Side-chain replacements in a minibinder against dUTP diphosphatase

The starting design is a 68-residue helical minibinder that lays its first two helices against strands and adjoining loops of dUTP diphosphatase from an Oscillospiraceae bacterium. All structures and effects on binding described here come from prediction, and none is measured.

Target: MNIIRFIKLDDRAVKPKKSTPGSAAFDMYAVLDSPVEIAAGGKARIPTGIALEQPDSGWVSLLFSRSGMGAEFMISLSNSVGVIDSDYRGEIVVSLKNSSNEVYTVNPGDRVAQLLPIQIPEVSLVEVEELNETNRSEGGFGSTGS

Starting design: GEYFDYDDEIAYQLHEIIVYLLLAGGPQFYESAKAIAKVMHENFPDEVNPKGKKLTPDEFLAEILAEQ

The predicted pose of the binder on its target:
Amino acid sequence: MNIIRFIKLDDRAVKPKKSTPGSAAFDMYAVLDSPVEIAAGGKARIPTGIALEQPDSGWVSLLFSRSGMGAEFMISLSNSVGVIDSDYRGEIVVSLKNSSNEVYTVNPGDRVAQLLPIQIPEVSLVEVEELNETNRSEGGFGSTGS
Amino acid sequence: GEYFDYDDEIAYQLHEIIVYLLLAGGPQFYESAKAIAKVMHENFPDEVNPKGKKLTPDEFLAEILAEQ
Repeated sequence: MNIIRFIKLDDRAVKPKKSTPGSAAFDMYAVLDSPVEIAAGGKARIPTGIALEQPDSGWVSLLFSRSGMGAEFMISLSNSVGVIDSDYRGEIVVSLKNSSNEVYTVNPGDRVAQLLPIQIPEVSLVEVEELNETNRSEGGFGSTGS
Repeated sequence: GEYFDYDDEIAYQLHEIIVYLLLAGGPQFYESAKAIAKVMHENFPDEVNPKGKKLTPDEFLAEILAEQ
């Protein structure tokens, strides 16, 4: 069984929860003193009051927008899919971008992102002088265009 | 010309992570890839059902592998 340990950095923080038993991701909730308005084309950083400990160094968590925010309101994470490394112990802060023509309001306790813990391959980089050839040609895909 | 043509940048990036997990990681990371596929089905249903087909997460992963 894989366990993510979490702490609340703020008494108002909400435990990340799956929206349904079958959901893969956890909802992340806003910790705010009062509503935050994101102007059309604007951005805002929304604290969650949550810090995580991954199961081990083979794990990361992905952070991304909720479907309702993206599809209906054109709200997304400013930096695309975020990656929370296995050794990050800081607060998870969600940077939201409003790509709509209207003001978007984030209220205290709103769900503002989804978190998906995943196990990743362990990789070591080894410098070499040449690479093995493959069935793929570098000409069509690896060229610099110069 | 790929079978999956993503309009959403998040969906595209999640797809590329799936490809990495399955091809570079191998079969032991199938459950991680499937967790991402489930997220994509919940959040980006129009992006993951090409040609109007309704794919399960396992079928979606099989289609991605078939394109590689």

On binder helix 1, I10, Q13 and L14 gather around target V81, I17 rests on target L62, and Y20 and L21 reach target P121. The binder's loop residue F29 covers target Q119 to P121. On helix 2, I36 and V39 lie on a hydrophobic patch formed by target L62, F64, L116 and I118, while S32 and N43 hydrogen-bond to the target's Q119 backbone and Q114, respectively. Each mutant is built on the running best, initially this design, and all replacements are in the binder.

Mutant 1. The predicted interface for L14->A + L21->R is far worse than that of the running best. The mutant has no reliable placement on the target. Previously, L14 touched target V81, and L21 touched target I120 and P121. Shrinking one leucine and putting a charge in place of the other plausibly weakens both ends of helix 1's hydrophobic face, though their effects cannot be separated.

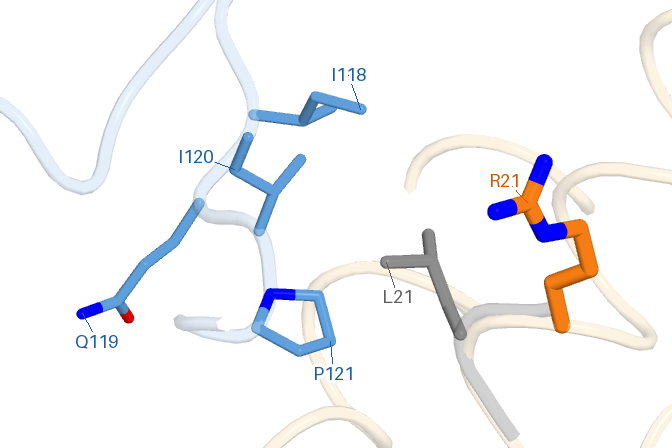
L21->R, overlaid on the earlier design's pose near target I118 to P121, with the old side chain gray, the new one orange and target residues blue. Each close-up shows one of several predicted models, with close polar atoms joined by dashes; some don't hold up in repeat predictions, and the text doesn't count them.

Mutant 2. In the model, the I36->S + E42->D variant looks like a much worse binder than the running best. Again, no dependable pose emerges. Serine is too small and polar to cover target L62, L116 and I118 as I36 did, and aspartate has less reach than the glutamate that touched target S23. The lost hydrophobic cover seems the likelier cause, but it is not isolated.

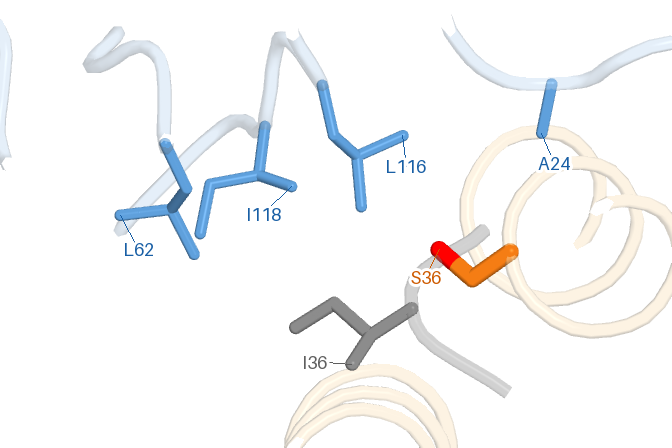
I36->S beside target L62, L116 and I118.

Mutant 3. Once V39->A is introduced, the predicted interaction with the target strengthens. This helix 2 position keeps target F64 and gives up L116. Elsewhere, binder L14 gains target F64, binder Q13 bonds to the target N79 backbone, and binder A24 meets target P121, although binder L21 loses target I120. The smaller side chain may let both helices settle more comfortably around F64. This mutant becomes the running best.

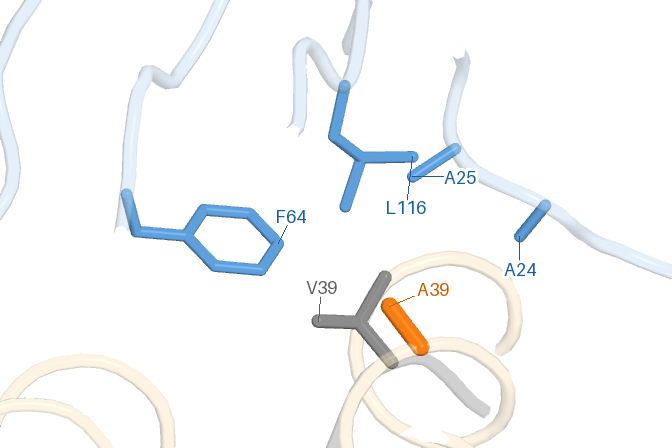
V39->A beside target F64 and L116.

Mutant 4. I10->A + K34->R + K38->R, compared with the running best, is predicted to enhance affinity. Of target F64, S80 and V81, position 10 retains only S80. On helix 2, K38 only grazed target G22 and A24, whereas R38 hydrogen-bonds to the G22 backbone and rests on A24. Position 34 has no lasting contact in either form. Binder E9 picks up target S80, and binder N43 adds target R66 and a bond to the S67 backbone, while the Q13 and binder A24 contacts gained in mutant 3 disappear. Arginine's long reach and hydrogen-bond donors suit an exposed backbone, but the credit belongs to the set. All three are carried forward.

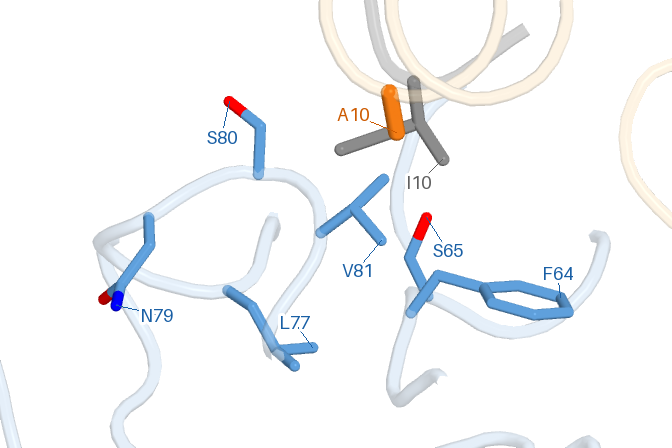
I10->A beside target F64, S80 and V81.

Mutant 5. In simulations of the complex, the L14->R + R38->I variant binds far less favorably than the running best. Its position on the target is uncertain. Arginine brings a charge to where L14 met nonpolar target F64 and V81, and isoleucine cannot supply R38's bond to target G22. Either could account for the result.

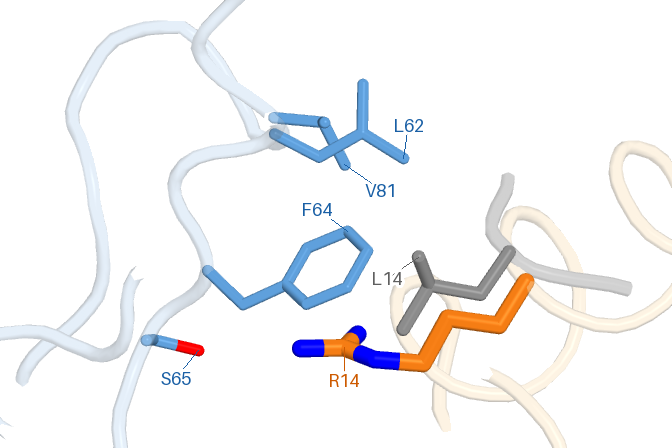
L14->R beside target F64 and V81.

Mutant 6. The prediction for E42->L is a setback. Leucine still touches target S23 but cannot hydrogen-bond to it as glutamate did. Its backbone gains a bond to target S67, yet binder L14 and F44 both lose target F64. This end of helix 2 appears to prefer a polar partner for the serine.

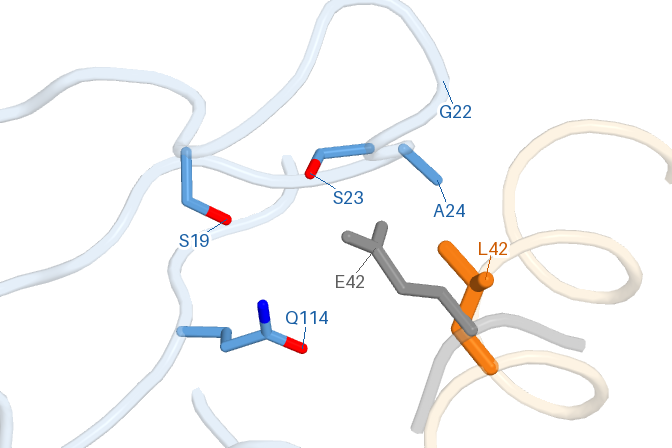
E42->L beside target G22, S23 and A24.

Mutant 7. The modelled interface for I17->F + F29->Y + I36->R is much poorer than that of the running best. No trustworthy pose is found. The original residues covered target L62 (I17), Q119 to P121 (F29), and L62, L116 and I118 (I36). A charge driven into that last patch is the most obvious suspect, consistent with mutant 2, so neither aromatic replacement can be judged from this result.

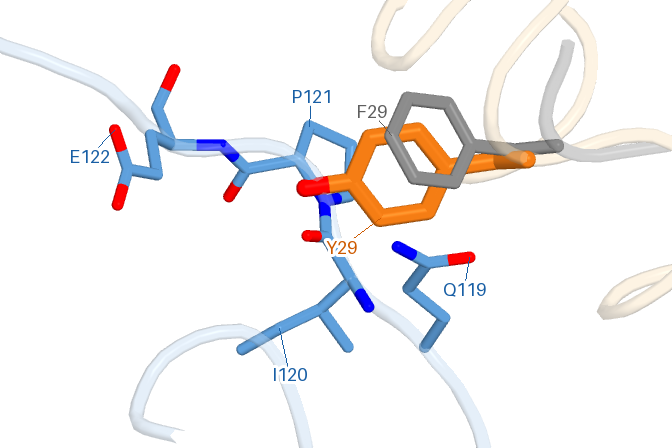
F29->Y, overlaid on the earlier design's pose beside target Q119, I120 and P121.

Mutant 8. The L21->M variant looks, computationally, like a worse binder than the running best. Methionine keeps leucine's contacts with target I120 and P121 and adds I118, so the contacts do not explain the decline. Its greater flexibility may carry a cost.

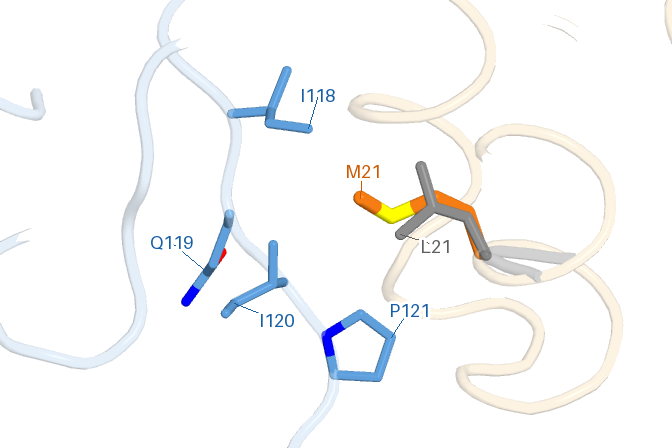
L21->M beside target I118, I120 and P121.

Mutant 9. With I17->W + N43->H in place, the interaction is expected to strengthen. I17 touched only target L62, whereas W17 spans L62 and I118, and binder S32 also gains I118. H43 keeps all of asparagine's contacts with target R66, S67 and Q114, including the hydrogen bonds to the S67 backbone and Q114. Broader hydrophobic cover by the indole ring is an attractive explanation, though histidine may contribute. Both replacements join the running best.

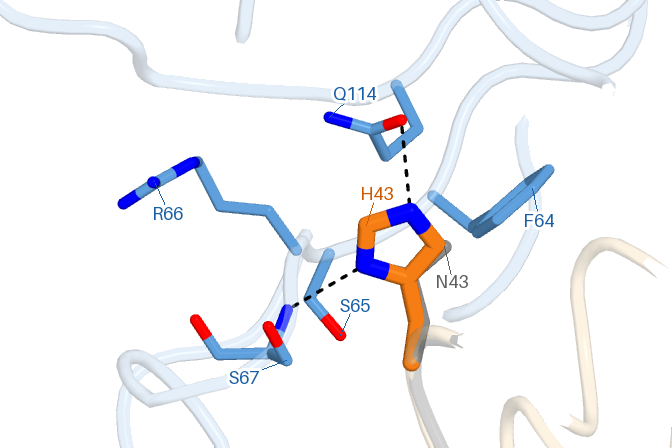
N43->H beside target R66, S67 and Q114.

Mutant 10. F29->L + S32->D is predicted to reduce affinity sharply relative to the running best. L29 still lies along target Q119 to P121, and D32, like serine, touches target I118 and bonds to the Q119 backbone. Binder L21 loses target I120 while binder A24 gains target P121. These modest shifts do not account for so large a drop. A smaller surface at 29, or a carboxylate pressed against I118, could be responsible.

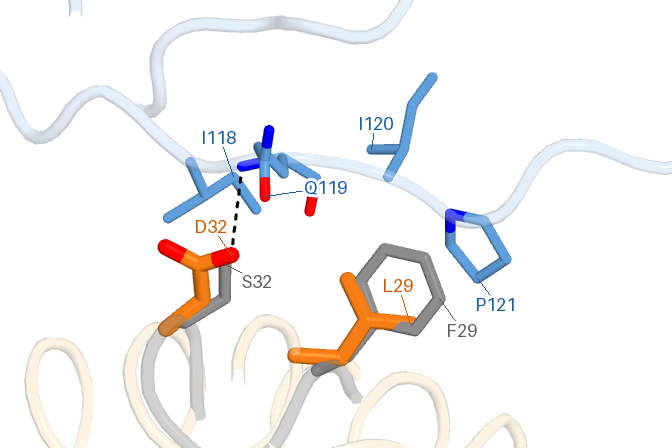
F29->L + S32->D beside target I118 to P121.

Mutant 11. In simulations, the E2->K + H15->Y + P50->F variant binds much less favorably than the running best. It has no convincing pose, although none of the original residues holds a steady contact with the target. The effect may be indirect, for instance if losing the loop proline disturbs the binder's fold.

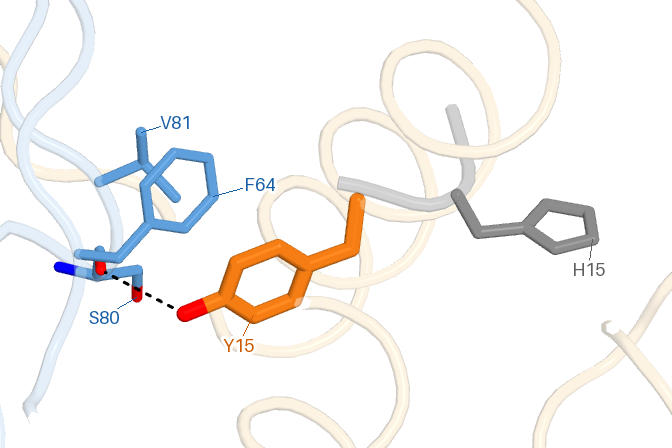
H15->Y, with target F64, S80 and V81.

Mutant 12. In computed terms, Y20->F + H41->A is a neutral change. F20 keeps target P121 and adds V123, while position 41 stays out of the interface. The tyrosine hydroxyl seems dispensable, but the running best is unchanged.

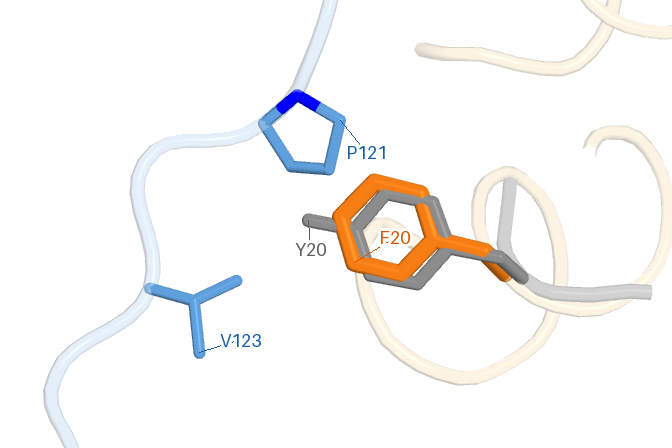
Y20->F beside target P121 and V123.

Mutant 13. The predicted interface for F44->L is far worse than that of the running best. F44, in the loop after helix 2, rested on target F64, and leucine makes no lasting contact. Binder E42 also loses its bond to target S23, and binder H43 loses target R66. The ring probably both covers F64 and steadies its polar neighbors.

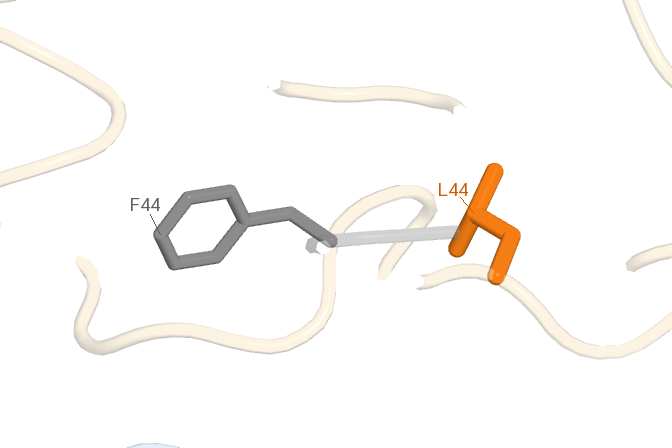
F44->L, with the old binder overlaid on the new pose and no target residue near enough to draw.

Mutant 14. As modelled, the E2->K + L65->K variant looks like neither a better nor a worse binder than the running best. Neither the N-terminal loop position nor the helix 3 position engages the target, before or after. The pair is not kept, but it suggests that E2->K alone did not cause the decline in mutant 11.

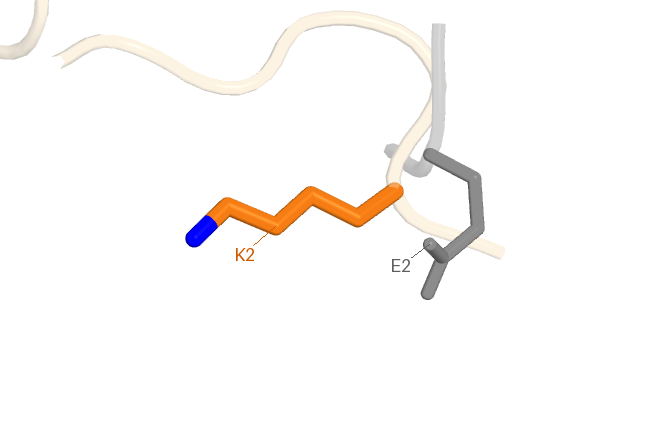
E2->K, with no target residue near enough to draw.

Mutant 15. Once A10->K + A35->L is introduced, the predicted interaction weakens. K10 extends beyond target S80 to V81 and hydrogen-bonds to S65, while L35 only brushes target A24, L116 and P117. Meanwhile, binder S32 loses target I118, A39 loses target F64, and H43 loses its bond to the target S67 backbone. The added bulk at either site may lift helix 2 from its seat.

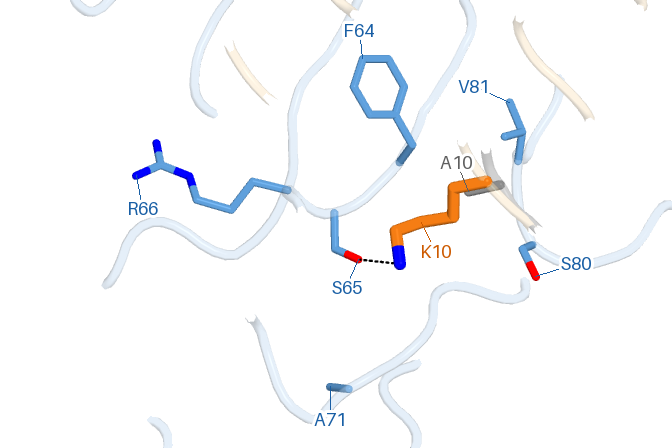
A10->K beside target S65, S80 and V81.

Mutant 16. H15->Y, compared with the running best, is predicted to reduce affinity. Neither residue at this helix 1 position contacts the target steadily, so the contacts offer no explanation. This replacement may account for part of mutant 11's larger decline.

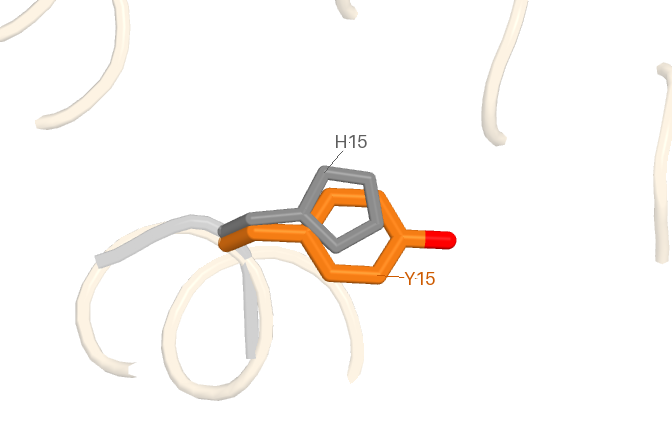
H15->Y, with no target residue near enough to draw.

The overall best is mutant 9, which carries I10->A + I17->W + K34->R + K38->R + V39->A + N43->H. Its interface is confidently modelled, and it is predicted to bind far better than the starting design.

Final design: GEYFDYDDEAAYQLHEWIVYLLLAGGPQFYESARAIARAMHEHFPDEVNPKGKKLTPDEFLAEILAEQ

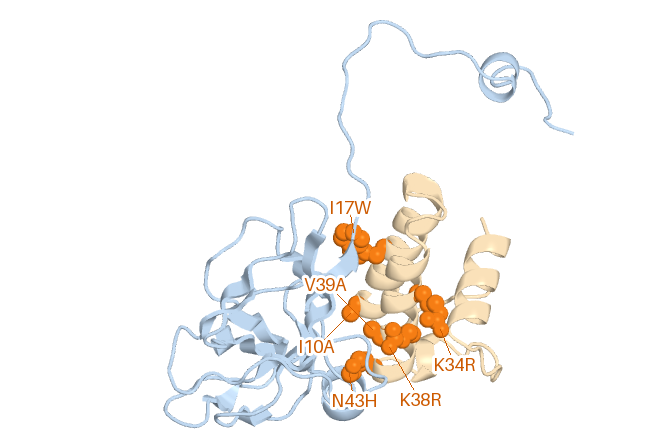
The final complex, with the target pale blue, the binder pale orange and side chains that differ from the start shown as orange spheres.

The predictions favor a binder with a closely fitted hydrophobic center. Binder L14, W17, I36 and F44 cover target L62, F64, V81, L116 and I118, while L21, F29 and an aromatic residue at 20 cover the stretch around target P121. Small side chains appear to suit binder positions 39 and 10, though only 39 is tested alone. Around this center, the favored residues are hydrogen-bond partners: Q13 for the target V81 backbone, S32 for the Q119 backbone, R38 for the G22 backbone, E42 for S23, and H43 for Q114 and the S67 backbone. The changes to avoid are leucine at 42 or 44, methionine at 21 and tyrosine at 15. On evidence from combined replacements only, the predictions also disfavor small or charged residues at 14 and 36, charge at 21 or 32, and added bulk at 10 or 35.